Substitutions in a minibinder against a Cytophagales STAS/SEC14 domain-containing protein

A glutamate on one of the target's helices forms a hydrogen bond to the backbone of the starting binder, beside a patch of valine, leucine and isoleucine side chains. The target is a STAS/SEC14 domain-containing protein from Cytophagales, possibly a single domain of it, and the binder is a helical minibinder of 70 residues. Structures and outcomes alike are computed, not measured, with each effect drawn from a comparison of predicted interfaces.

Target sequence: MSVAEIIDNAQKMEAKSFEALYSKLVAIRVQRQGIPLLNELESDLLKNINSEFDPEKLERLRYLDWKMEFGALTEIEEEESLELAETYETYSVQRLKNLSQLAALRQISLDDLIVQLDIGS

Starting binder sequence: SDWYMRKIERLNENYDPQKEDLVKTVKEIAESLGFSEETIEIYIKGAKLRGGRILISSVVRVILQALRSR

Structure prediction before any mutation:
């Protein structure tokens, strides 16, 4: 249907039908203006979810955890281990929170989102 | 080993004032996903037994694995 046909039909409408059409067009305009914001929010969430923890720090954390199980850490190593562990735990919780937020934004369950993104292996 | 465990306990109590916020966040999300409080506490208890410190990242991993499996 062309714009010209839409305008012609709108001009012929009864007043009640015209007001209903106008209200729906206003709602569509509001929705369109909001779409770029929703896309930005989804993009930011996906970027954060796909952001990996620093692999070198993760390897260091795993090494210090292993050493702690079978030996003694130096005082410097203990402080480093606790700092790395805290950072990794914060990252892990924030990623779970971002996943929950993205699922809510997409109006799906987190179960479905995890399958869509292939997470939890 | 004994001094190490006491140092970890002190650091967990005094070093991370936001540790309760992380645990609370994970609990709230898990409850909203249908995990019982009992199941969540089992996951947290298991994390506390690894390396003598609370590993909330392990709780997150178990939650994600459980969600993928159901």
């Amino acid at each position: 249907m062309s714009v010209a046909e839409i305008i012609d039909n709108a001009q012929k409408m009864e007043a009640k039908s015209f007001e209903a059409l106008y209200s729906k067009l206003v709602a569509i305009r509001v929705q369109r203006q909001g779409i770029p914001l929703l896309n930005e929010l989804e993009s930011d969430l996906l970027k954060n979810i796909n952001s990996e923890f620093d692999p070198e720090k993760l390897e260091r954390l795993r090494y210090l955890d292993w050493k702690m199980e079978f030996g003694a850490l130096t005082e410097i190593e203990e402080e480093e281990s606790l700092e790395l562990a805290e950072t990794y735990e914060t990252y892990s919780v924030q990623r779970l929170k971002n996943l929950s937020q993205l699922a809510a934004l997409r109006q799906i369950s987190l179960d479905d989102l995890i399958v869509q993104l292939d997470i939890g292996s | 080993s004994d001094w190490y465990m006491r140092k970890i306990e002190r650091l967990n109590e005094n070093y991370d004032p936001q540790k309760e916020d992380l645990v609370k966040t994970v609990k709230e999300i898990a409850e909203s996903l249908g995990f019982s409080e009992e199941t969540i506490e089992i996951y947290i208890k298991g994390a506390k037994l690894r390396g003598g410190r609370i590993l909330i990242s392990s709780v997150v991993r178990v939650i994600l694995q459980a969600l993928r499996s159901r």

The glutamate is the target's Glu89, and its partner is Ile56 on the binder's fourth helix. Further along that helix, Val60 rests against the target's Ser92, Val93 and Leu96, Leu67 meets Leu110 and Ile114, and Arg68 pairs with Asp118. The binder's second helix covers Val93 with Leu22, Thr25 and Val26, and sets Ile29 against Leu96 and Lys97. Each trial is compared with the baseline, the best design up to that point, which is initially the starting binder.

Trial 1. I54L leaves predicted binding about the same. This binder loop position only grazes the target's Glu89, whether it holds isoleucine or leucine. The pose shifts and the binder's Trp3 comes to rest on the target's Met68, but with no net benefit, so the baseline stands.

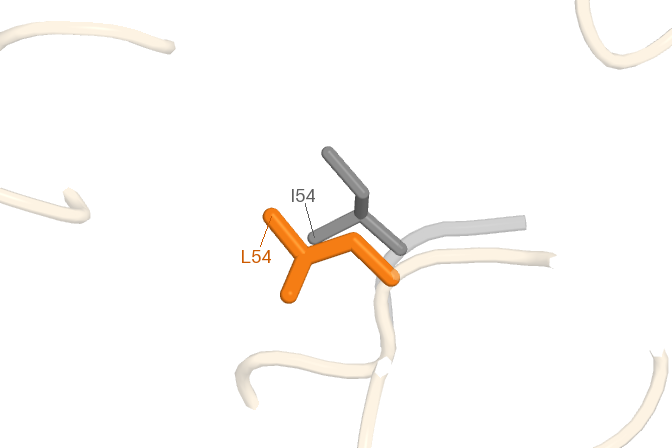
Close-up of I54L, with the old side chain gray, the new one orange and no target residue (blue in the close-ups) near enough to be drawn. Only one of the repeated predictions is pictured each time, with dashes for its possible hydrogen bonds; some don't hold up in repeat predictions, and the text doesn't count them.

Trial 2. With R53L, predicted binding is weaker. The binder's Arg53 sits in a loop and makes only marginal contact with the target's Leu82, yet the leucine variant has no reliable placement on the target. That slight contact hardly explains the loss, though removing a positive charge near an acidic surface may contribute. Arg53 stays.

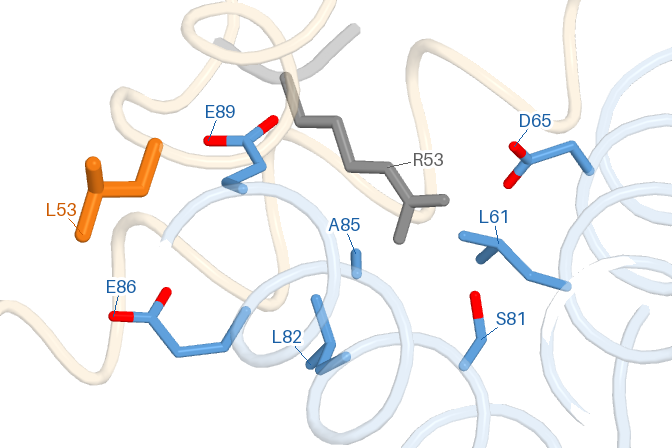
R53L laid onto the earlier design's pose, with the target's Asp65, Leu82, Glu86 and Glu89 among the residues drawn.

Trial 3. R53K performs on a par with the baseline in silico. The pose moves, and the binder's Lys53 gives up the faint contact with the target's Leu82 without finding a consistent partner. Since lysine is tolerated where leucine is not, charge or polarity probably matters more here than that contact. The substitution is not carried forward.

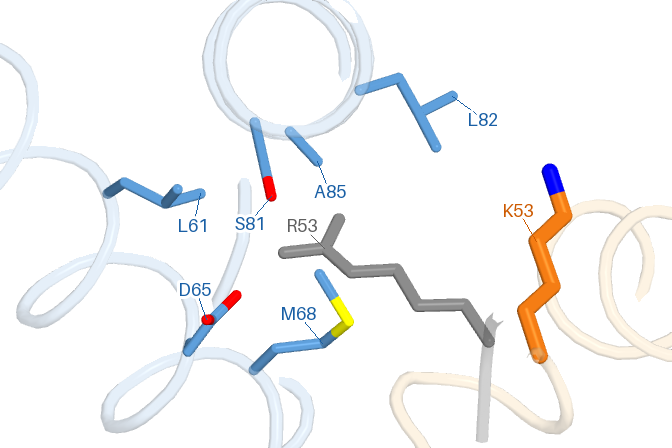
R53K beside target residues including Asp65, Met68 and Leu82.

Trial 4. W3R+M5S+L55R is expected to be a far stronger binder and becomes the baseline. In the binder's loop before the fourth helix, Leu55 only brushes the target's Glu89, whereas Arg55 forms a salt bridge with the target's Asp65 in a shifted pose. Binder positions 3 and 5 have no lasting contact with the target before or after. A long, positive side chain reaching a carboxylate is a plausible source of the gain, but the three substitutions are not tested separately.

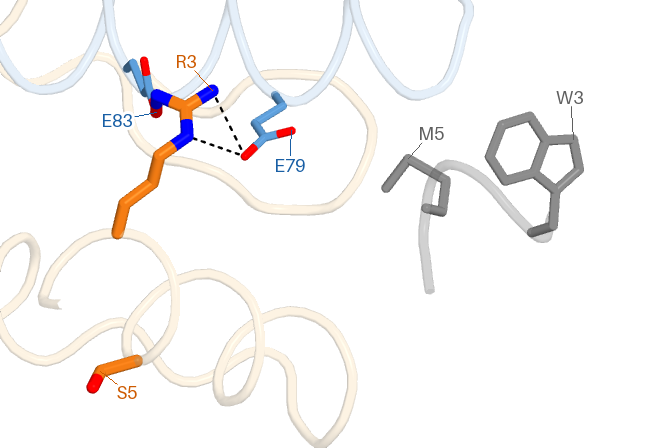
W3R+M5S, with the old binder laid onto the new pose and the target's Glu79 and Glu83 drawn.

Trial 5. R55M+I56R+L67F underperforms in silico by a wide margin, and the baseline is kept. The variant cannot be placed with confidence, so only the old contacts can be read. Met55 lacks the charge to pair with the target's Asp65, Arg56 replaces the isoleucine lying against Glu89, and Phe67 puts a rigid ring where leucine fits against Leu110 and Ile114. Any of these could be responsible.

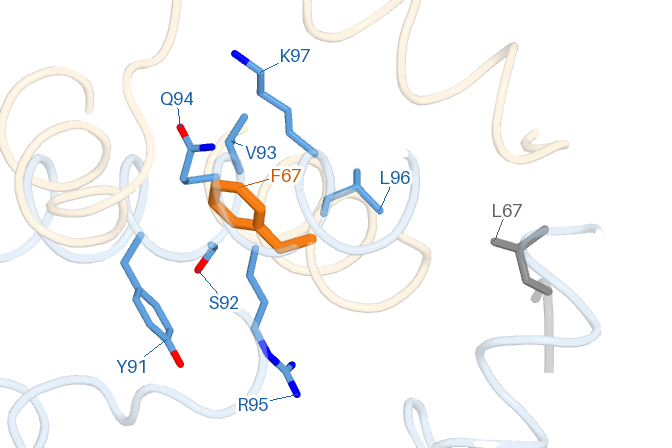
L67F laid onto the earlier design's pose, with target residues including Ser92, Val93 and Leu96.

Trial 6. R3F makes no appreciable difference to predicted binding. Neither side chain at this position near the binder's N-terminus holds a contact with the target. The arginine therefore seems unnecessary for the gain in trial 4, although it remains in the baseline.

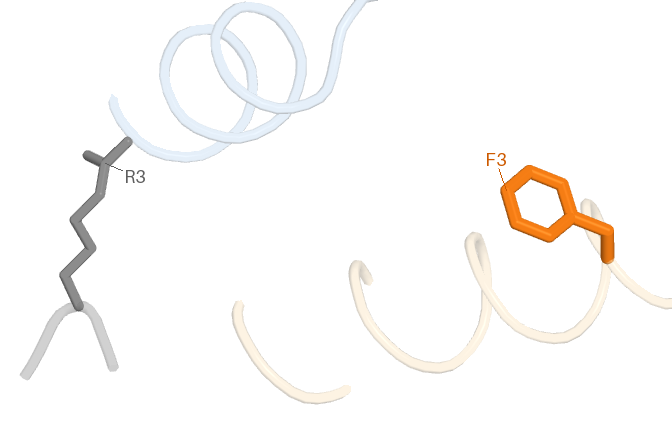
R3F, with the old binder laid onto the new pose and no target residue close enough to appear.

Trial 7. For R10M+I29E+L33S, predicted binding is much weaker, and no dependable pose emerges. In the baseline, Arg10 on the binder's first helix skims the target's Glu79 and Leu82. On the second helix, Ile29 lies against the target's Leu96 and Lys97, and Leu33 against Leu110. Putting a charged and a polar side chain on this largely nonpolar face probably spoils its packing, though the individual effects are unresolved. All three substitutions are discarded.

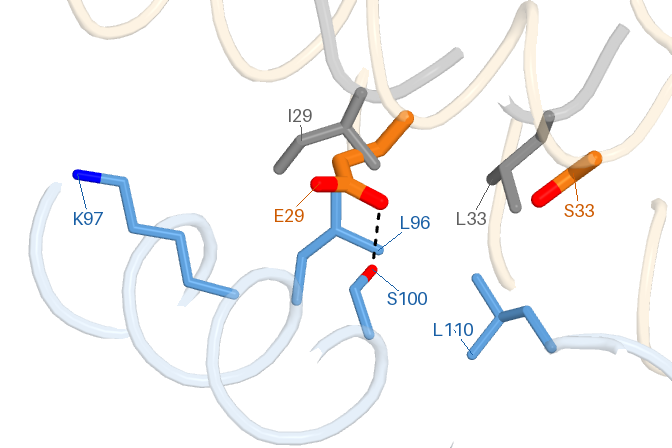
I29E+L33S facing the target's Leu96, Lys97, Ser100 and Leu110.

Trial 8. Y15H outperforms the baseline in silico and replaces it. Position 15, on the binder's first helix, has no persistent target contact as tyrosine or as histidine. Elsewhere, the backbone of the binder's Ser57 loses a hydrogen bond to the target's Glu89. The contacts do not account for the improvement.

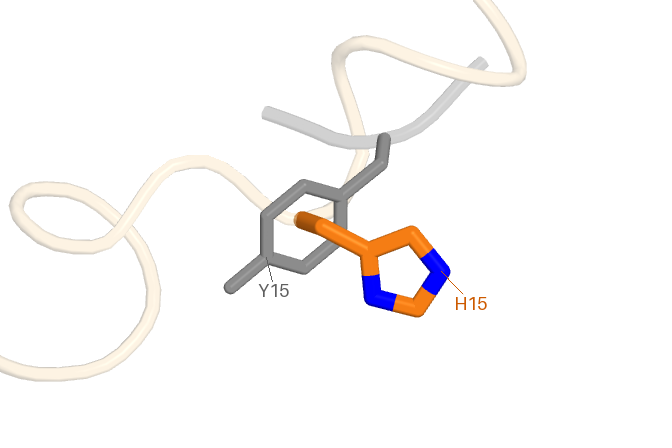
Y15H, with no target residue within drawing range.

Trial 9. R10E+N12L+I54F is expected to be a weaker binder, so it is set aside. Positions 10 and 12 on the binder's first helix hold no regular target contact in either design, and Phe54, like the isoleucine, scarcely reaches the target's Glu89. The binder even gains contacts, Val26 with the target's Leu96 and Arg53 with Met68 and Ser81. These changes do not explain the decline, although reversing a charge from positive to negative could be unfavorable against this acidic target.

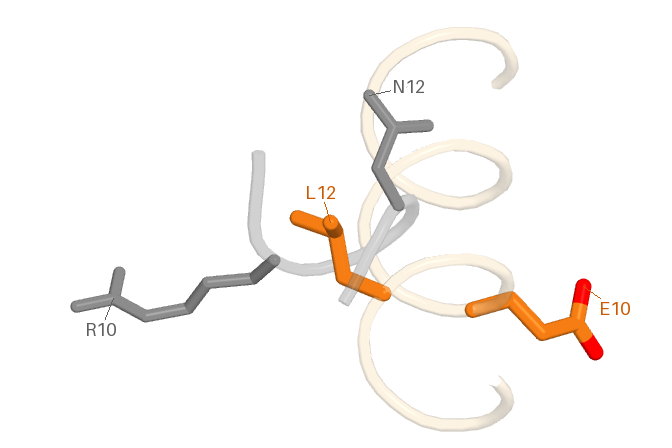
R10E+N12L, with the old binder laid onto the new pose and no target residue near enough to show.

Trial 10. Predicted binding is weaker with K19H+R53H+R68K, and the baseline is unchanged. On the binder's second helix, the salt bridge from Lys19 to the target's Glu89 becomes a hydrogen bond from His19. Arg53 leans on the target's Leu82, whereas His53 only grazes Glu89. Lys68 retains the salt bridge to Asp118 and the packing on Ile114, and adds contact with Gly120, but loses arginine's hydrogen bond to the Ile119 backbone. The binder's Tyr4 and Lys7 newly meet the target's Met68, and Lys7 also bonds to Ser81. Because histidine is mostly neutral, reduced positive charge may be the cost, but so may the lost hydrogen bond.

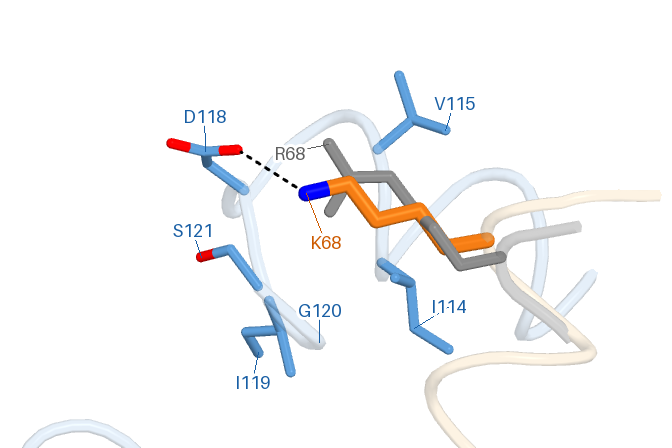
R68K among target residues including Ile114, Asp118, Ile119 and Gly120.

Trial 11. L33A gives stronger predicted binding and is adopted as the baseline. Leu33, on the binder's second helix, presses against the target's Leu110, which alanine hardly reaches. Along the same helix, Val26 gains contact with the target's Leu96 and Ile29 with Ser100, while Thr25 parts from Lys97. The smaller side chain may let the helix settle more closely, with alanine's strong helical preference preserving its shape. This also suggests that lost bulk at position 33 is not enough to explain trial 7.

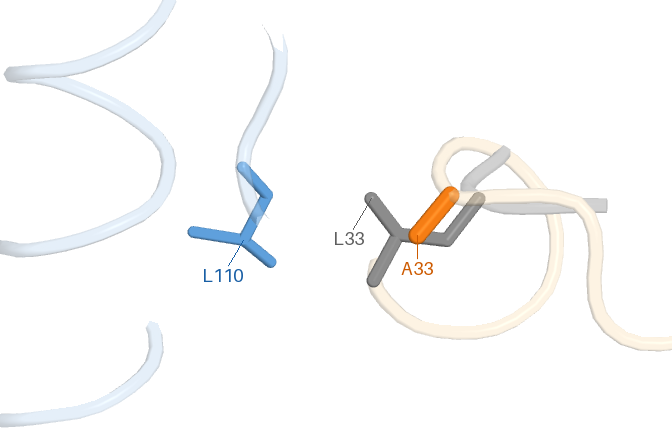
L33A next to the target's Leu110.

Trial 12. S1K+I56Q+R68W is expected to be a far weaker binder and is not retained. Its position on the target is uncertain. The binder's Ser1 has no stable contact to lose, but Ile56 both lies against the target's Glu89 and bonds to it through the backbone, and Arg68 engages Asp118 and the Ile119 backbone. Tryptophan cannot form a salt bridge. Glutamine retains the backbone group at position 56, so any harm there would presumably come through side-chain packing or local shape.

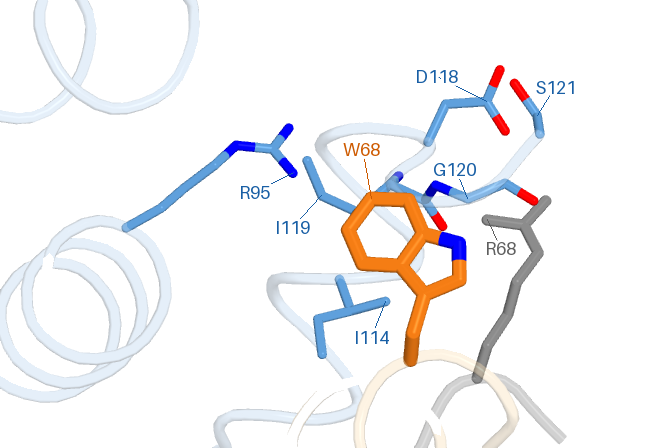
R68W laid onto the earlier design's pose, near target residues including Ile114, Asp118 and Ile119.

Trial 13. D2E+I56E+R68Q falls far below the baseline in silico, without a credible pose, and is dropped. The binder's Asp2 has no settled partner on the target. Glu56 would bring a negative charge up to the target's Glu89, and Gln68 would remove the positive charge that pairs with Asp118. Both look unfavorable, but positions 56 and 68 again change together and cannot be told apart.

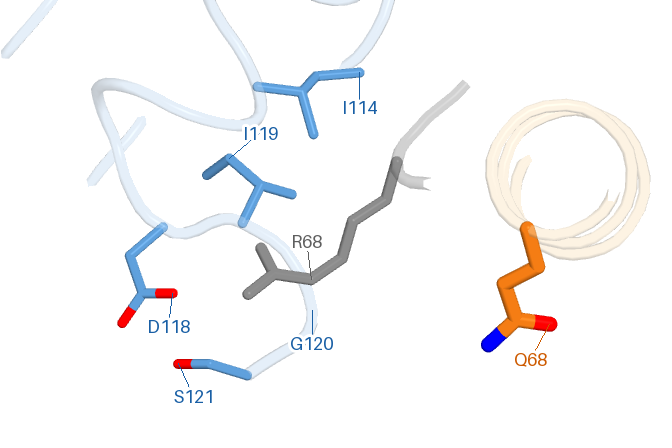
R68Q laid onto the earlier design's pose, with the target's Ile114, Asp118, Ile119, Gly120 and Ser121.

Trial 14. L67Q underperforms in silico, so Leu67 is kept on the binder's fourth helix. Glutamine still lies against the target's Leu110 and Ile114, and it adds contact with Asp111, including a hydrogen bond to its backbone. The binder's Ala33 also comes into fuller contact with Leu110. The likely explanation is that a polar amide suits these nonpolar neighbors less well than leucine does, and the added contacts do not repay the difference.

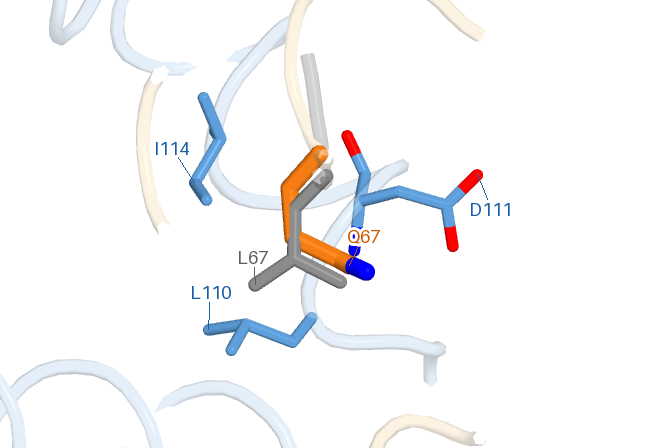
L67Q with the target's Leu110, Asp111 and Ile114.

Trial 15. Under L22Q+I54V+V60W, predicted binding is far weaker, and the baseline holds. No trustworthy arrangement of the complex is found. The binder's Leu22 normally covers the target's Val93, Val60 nestles against Ser92, Val93 and Leu96, and Ile54 is only loosely in touch with Glu89. Tryptophan may be too large for the space valine fills, and glutamine would make the cover over Val93 polar. Neither effect is isolated.

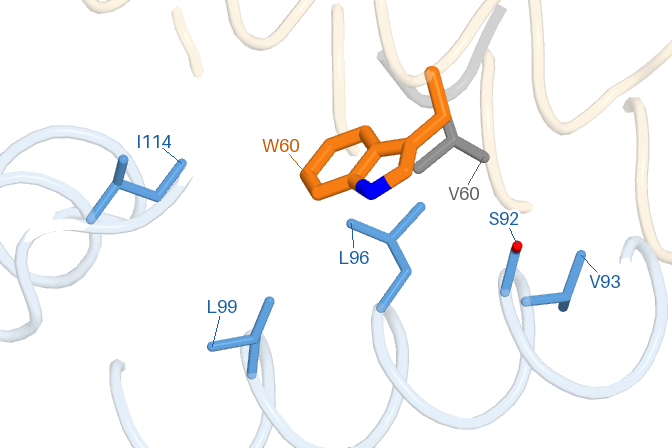
V60W with the target's Ser92, Val93, Leu96, Leu99 and Ile114.

Trial 16. D2L is expected to bind about as well as the baseline. Neither aspartate nor leucine at this position in the binder's N-terminal loop engages the target consistently, which fits its indifference to so large a change in chemistry. Asp2 remains.

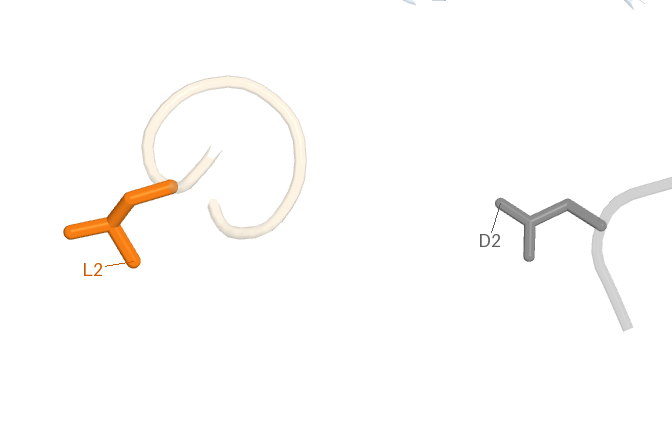
D2L, with the old binder laid onto the new pose and no target residue close enough to be drawn.

Trial 17. D2P+I56K+R70E is predicted to be a much weaker binder and is not carried forward. The variant has no well-defined pose. In the baseline, the binder's Asp2 makes no sustained target contact, Ile56 sits against the target's Glu89, and the terminal Arg70 lightly touches Asp111. Glu70 could repel that aspartate. Lys56 might seem a good partner for Glu89, but arginine, glutamine, glutamate and lysine at this position all accompany large predicted losses. That pattern points to a need for isoleucine's nonpolar shape, although position 56 is never changed alone.

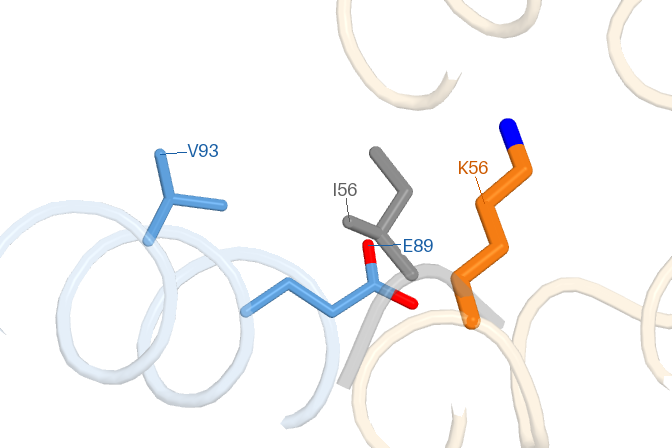
I56K beside the target's Glu89 and Val93.

The best design overall is that of trial 11, which carries W3R+M5S+Y15H+L33A+L55R. Its predicted binding is far stronger than that of the starting binder, and its interface is modelled with confidence.

Final binder sequence: SDRYSRKIERLNENHDPQKEDLVKTVKEIAESAGFSEETIEIYIKGAKLRGGRIRISSVVRVILQALRSR

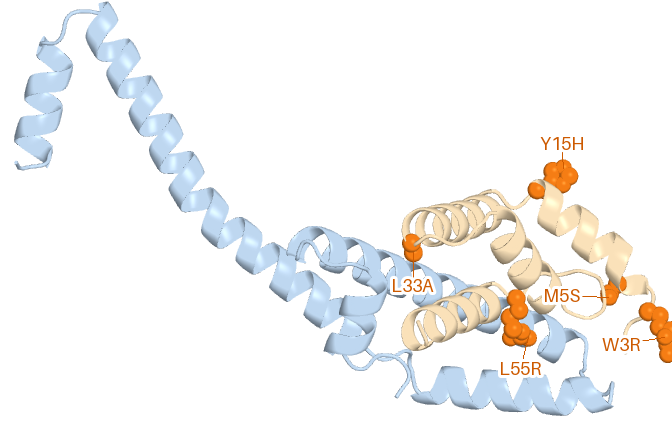
The whole final complex, with the target pale blue, the binder pale orange and side chains that differ from the start as orange spheres.

The predictions favor a binder that covers the target's Val93, Leu96, Leu110 and Ile114 with moderately sized, nonpolar side chains. Leu22, Val26 and Ile29 on the binder's second helix and Val60 and Leu67 on its fourth carry this packing, with Leu64 against the target's Ile119. Ile56 lies against Glu89 and bonds to it through the backbone. Single substitutions support leucine over glutamine at position 67 and alanine over leucine at position 33.

Around this core, the predictions favor positive side chains facing the target's carboxylates. The binder's Lys19 and Arg53 pair with Glu89, Arg55 with Asp65, and Arg68 with Asp118 while also bonding to the Ile119 backbone. Lysine is tolerated at position 53, but leucine is disfavored. Histidine is preferred to tyrosine at position 15 for no evident reason, and positions 2 and 3 accept very different residues.

The changes to avoid, on the evidence of combined substitutions only, are polar or charged side chains at binder positions 22, 29 and 56, large aromatic ones at 60 and 67, and loss of the positive charges at 19, 55 and 68.